# Mutating a nanobody against FosA

The target is the glutathione transferase FosA from Chlorobiaceae: MRRPKLTGINQITLRVNDMRVAEEFYVELLGFHVDRRAGANIVYLRINSDLLVLVKAETPGMAESRDIRVDHFGFRLSTDVEVDDAAAFLEDQGVHMVTRPANRREGRAFFVMDPDGNLVEFYSMKSRGSEAPQEIDTTSAARQAAEVRKSLSSESEQPKPRRSRK

The starting nanobody, numbered sequentially along its chain, is our first reference: QVQLVESGGGLVRTGGSLRLSCAASGSTDYFLSYKWYRQAPGLQREWIATIRYSGRNVYASSVEGRFTGSRENEETVYLYLNNLEPEDTAVYYCEVRDSDTGETYWGQGTQVTVSS

Every structure and every change in binding described here comes from prediction, not from measurement.

1. We begin with S33T in CDR1 and D100E in CDR3, and the design scores far below the reference. The binder's Ser33 hydrogen-bonds to the target's Glu28 through both side chain and backbone, while Asp100 forms a salt bridge with target Arg37. Both mutations keep the chemistry but alter the shape, adding a branch or extra length. The variant cannot be placed reliably, so we cannot tell which matters.

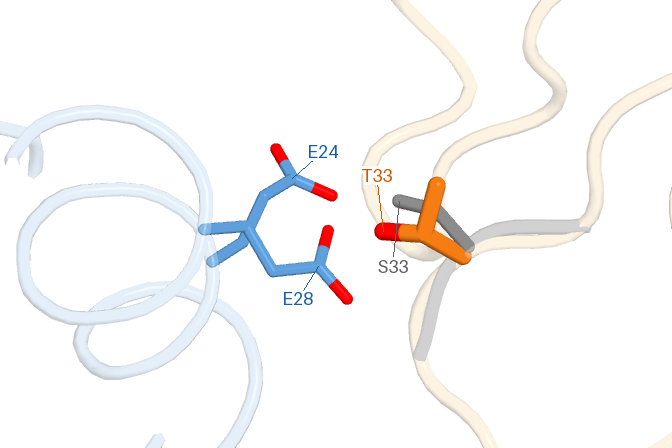
S33T is laid onto the reference pose near target Glu24 and Glu28, with the old side chain gray, the new one orange and target residues blue. Only one of the repeated predictions is pictured each time, with dashes for its possible hydrogen bonds; the text follows the consensus of the predictions, so the two can differ.

2. Next come Y30H in CDR1 and Y53L in CDR2, a pair predicted to bind far worse. In the reference, Tyr30 rests against target Arg37, and Tyr53 lies on target Arg20 and Val21 while its backbone bonds to Glu24. Smaller side chains might cover these arginines less well, but no dependable pose emerges to confirm it.

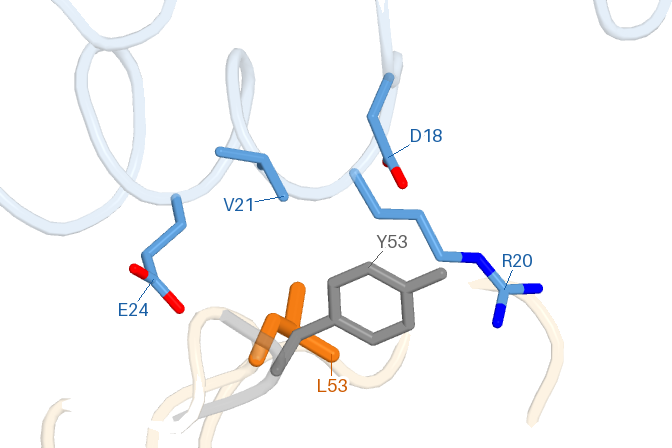
Y53L is overlaid on the reference pose beside target Arg20, Val21 and Glu24.

3. With L32Y in CDR1 and R52N in CDR2, the design is far inferior by the score. Leu32 sits among the target's Arg20, Glu23 and Glu28. Arg52 lies along target Glu24 and donates a hydrogen bond to the backbone of Gln93. The new arrangement is uncertain, though tyrosine could crowd its neighbours, and asparagine lacks arginine's reach and charge.

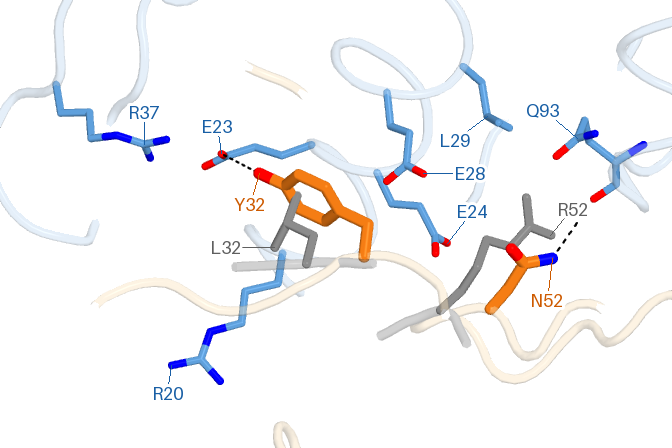
L32Y and R52N appear with target Arg20, Glu23, Glu24, Glu28 and Gln93.

4. Combining S33E with R52K also scores far below the reference. The model finds no convincing placement, so we reason from the old contacts. Glutamate would bring a negative charge to where Ser33 bonds with the target's acidic Glu28. Lysine stays positive but may miss Arg52's bond to target Gln93. Either could be responsible.

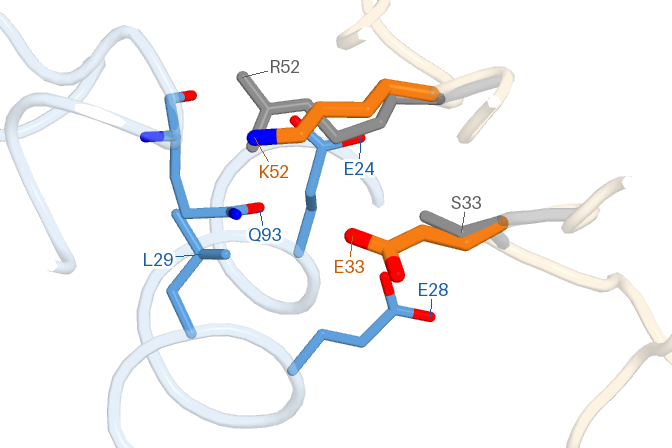
R52K and S33E are superimposed on the reference pose near target Glu24, Glu28 and Gln93.

5. Now we pair L32S with R52N, and predicted binding is much worse. Both side chains shorten, which could strip packing from the target helix carrying Arg20, Glu24 and Glu28, although the pose is unresolved. R52N has now fared badly with both a large and a small residue at binder position 32, which makes it a suspect.

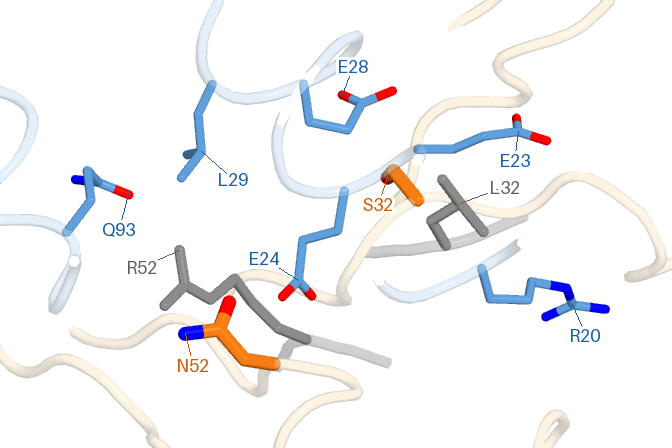
R52N and L32S are shown with target Arg20, Glu23, Glu24, Glu28 and Gln93.

6. Y30F and S33Q, both in CDR1, give a design greatly inferior by the score. Phenylalanine preserves the ring that meets target Arg37, whereas glutamine is much longer than the serine that bonds to target Glu28. Binder position 33 may need a small side chain, but that is an inference from paired mutations with no trustworthy structure.

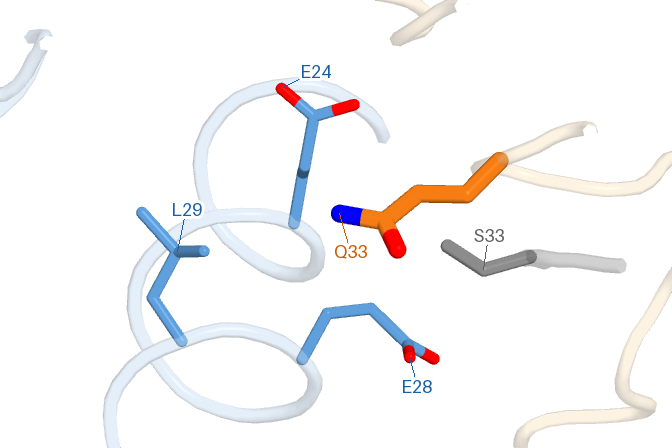
S33Q is drawn beside target Glu24, Glu28 and Leu29.

7. Y53R in CDR2 with S99A in CDR3 scores about level with the reference, which we keep. Arg53 retains the packing against target Arg20 and the backbone bond to Glu24, but gives up Val21. Ala99, like the serine before it, only grazes the target. Elsewhere, target Arg20 loses its salt bridge to the framework's Glu74 and gains contact with the binder's Tyr30. An aromatic ring at position 53 appears dispensable.

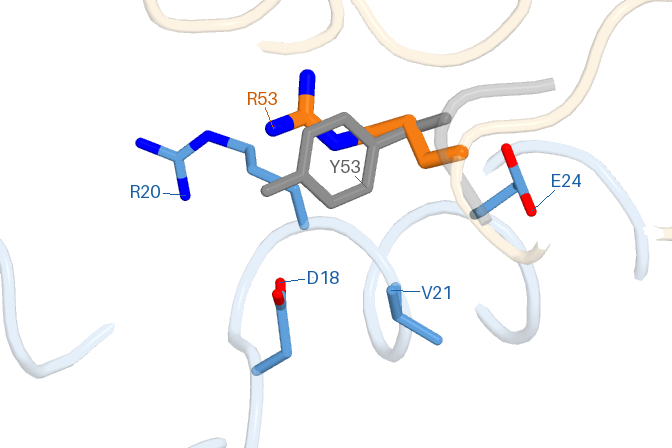
Y53R is seen with target Arg20, Val21 and Glu24.

8. L32G in CDR1 and V58N in CDR2 leave predicted binding essentially unchanged, and neither is carried forward. Glycine gives up Leu32's packing, and Asn58 merely brushes target Asp92 and Gln93, where valine sat against Gln93. The binder shifts, however, bringing Tyr30 onto target Arg20 and letting the backbone of Phe31 bond to that arginine. These gains may offset the losses, so missing leucine contacts alone seem unlikely to explain design 5.

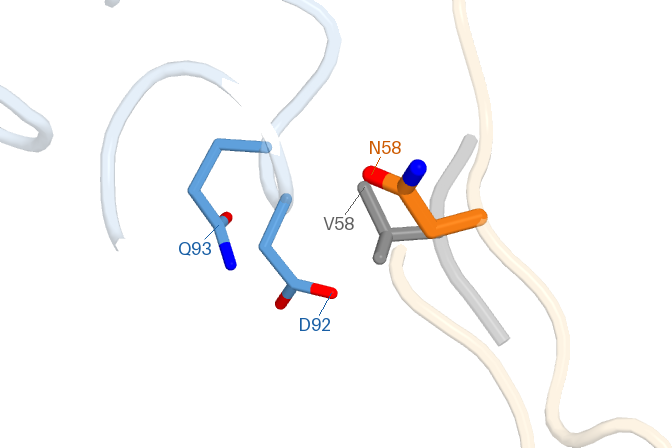
V58N is pictured next to target Asp92 and Gln93.

9. Put R52N and V58N together, and the design scores far below the reference. Both original residues touch target Gln93, so the pair may release CDR2 from that part of the target, though no reliable pose shows this. Because V58N is tolerated in design 8, suspicion again falls on losing Arg52, a change we have not seen alone.

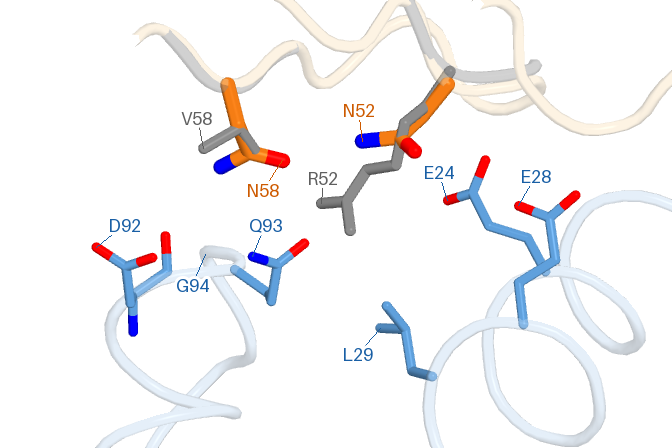
R52N and V58N are laid onto the reference pose near target Glu24, Asp92 and Gln93.

10. F31L in CDR1 with Y53P in CDR2 is predicted to bind better, and becomes the reference. Phe31 has no consistent contact, whereas Leu31 bonds through its backbone to target Arg20. Proline, which has no backbone NH, loses the hydrogen bond to target Glu24 but fits against Arg20, Val21 and Glu24. The binder's Ser99 also gains hydrogen bonds to target Glu23 and Arg37. The loops may be settling more favorably, though neither mutation can claim sole credit.

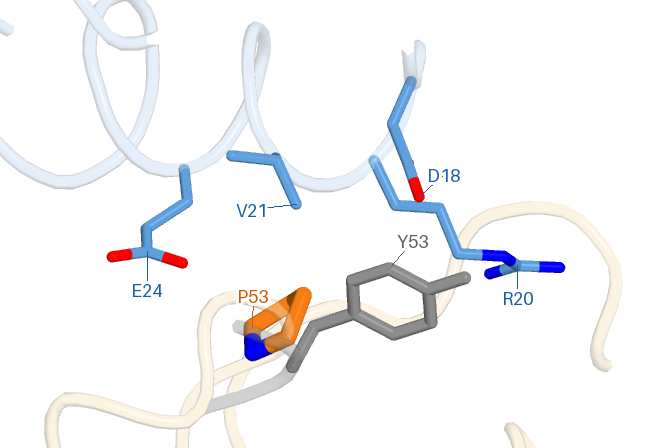
Y53P is displayed with target Arg20, Val21 and Glu24.

11. On this new background, Y30R in CDR1 and Y59R in CDR2 are far inferior by the score. Arg30 would replace the ring lying on target Arg37 with a like charge, so repulsion is plausible. Tyr59 has no stable target contact and the variant's placement is uncertain, so the contacts say nothing about its role.

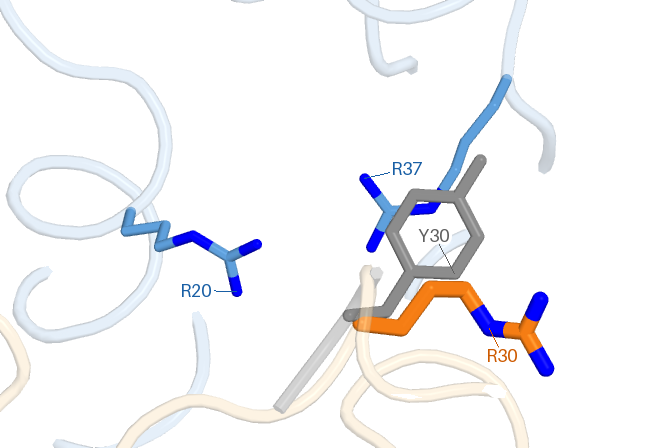
Y30R is overlaid on the reference pose with target Arg20 and Arg37.

12. V58A with D100E scores below the reference and is set aside. Alanine loses valine's contact with target Gln93 and only skims Arg165. The binder moves, and its Arg52 no longer bonds to the Gln93 backbone. Glu100 keeps the salt bridge to target Arg37, so the loosened hold around Gln93 seems the likelier cause.

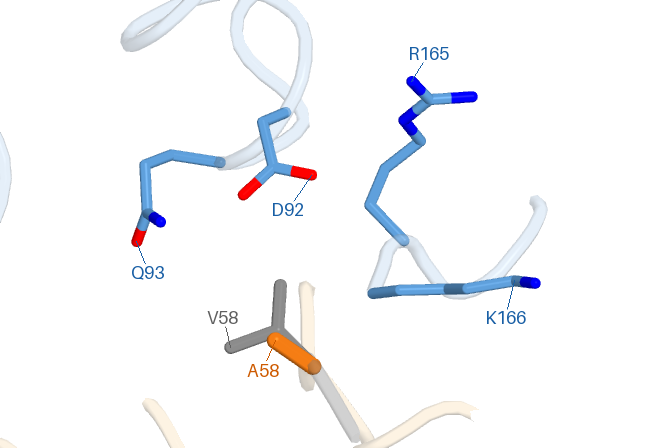
V58A is shown near target Asp92, Gln93 and Arg165.

13. Y30W and L32K are together predicted to bind far worse. Tryptophan enlarges the ring that meets target Arg37. Lysine replaces a hydrophobic contact with a charge that might suit target Glu23 and Glu28 but could repel Arg20. Without a credible pose, we cannot separate bulk from charge.

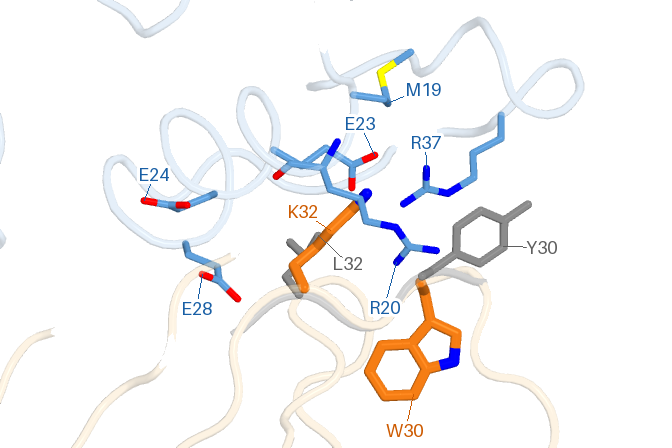
L32K and Y30W are superimposed on the reference pose among target Arg20, Glu23, Glu28 and Arg37.

14. V58R in CDR2 with R97F in CDR3 is superior by the score, and takes over as the reference. Arg58 maintains contact with target Gln93 and reaches the backbone of Asp92 with a hydrogen bond. Where Arg97 makes no lasting contact, Phe97 lies against target Val27 and Glu28, plausibly covering nonpolar surface on the helix. Target Glu24 trades its hydrogen bonds with the binder's Ser54 for bonding to Ser33, and Arg52 loses its bond to target Gln93. Both mutations add contacts, so either or both may supply the gain.

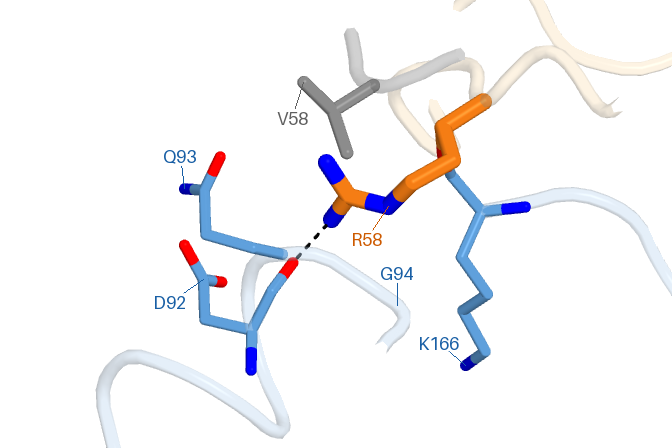
V58R appears alongside target Asp92, Gln93 and Gly94.

15. L32M with S99N scores far below this reference. Methionine swaps the branched side chain among target Arg20, Glu23 and Glu28 for a longer, more flexible one. Asparagine may not reproduce Ser99's hydrogen bond to target Glu23. No firm pose is found, and the contacts do not explain why such modest changes cost so much.

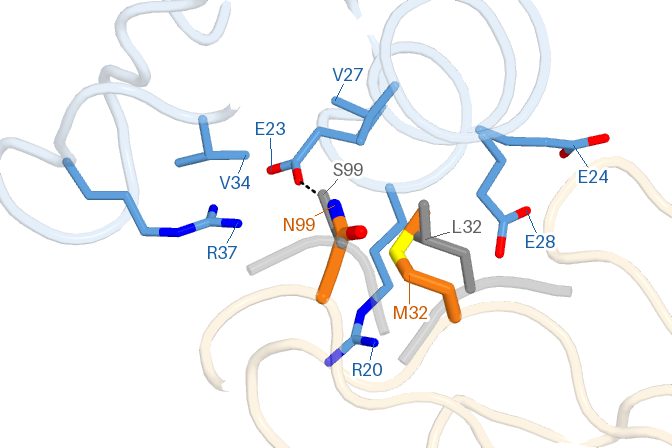
S99N and L32M are drawn with target Arg20, Glu23, Glu28 and Arg37.

The best overall is design 14, carrying F31L, Y53P, V58R and R97F. It is predicted to bind far better than the starting nanobody, with moderate confidence in the modelled interface.

Its sequence is: QVQLVESGGGLVRTGGSLRLSCAASGSTDYLLSYKWYRQAPGLQREWIATIRPSGRNRYASSVEGRFTGSRENEETVYLYLNNLEPEDTAVYYCEVFDSDTGETYWGQGTQVTVSS

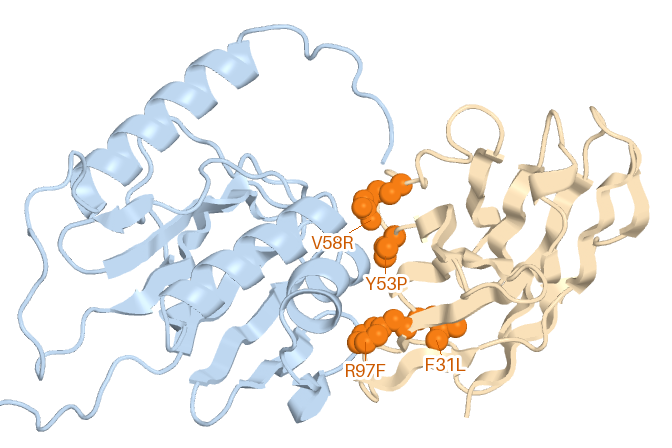
The whole final complex shows the target in pale blue and the binder in pale orange, with side chains that differ from the start as orange spheres.

So what does FosA want from a binder? The predictions favor covering its helix from Arg20 to Glu28, with further holds on Arg37 and on Asp92 and Gln93. In CDR1, that means tyrosine at 30 against target Arg37, backbone bonds from 29 and 31 to Arg20, and a small hydroxyl side chain at 33 for Glu24 and Glu28. Leucine at 32 lies on the helix, although glycine is tolerated in one pairing.

In CDR2, they favor Arg52 forming a salt bridge with target Glu24, a compact proline at 53, and a long hydrogen-bond donor at 58. CDR3 offers an aromatic ring at 97 to target Val27 and Glu28, serine at 99 to Glu23, and an acid at 100 to Arg37. The framework's Glu74 pairs with target Arg20.

The predictions discourage replacing the binder's Arg52 or Tyr30, enlarging Ser33 or Ser99, trimming position 58 to alanine, and most substitutions tried at Leu32. Since every design changes two residues at once, each of these preferences remains an inference.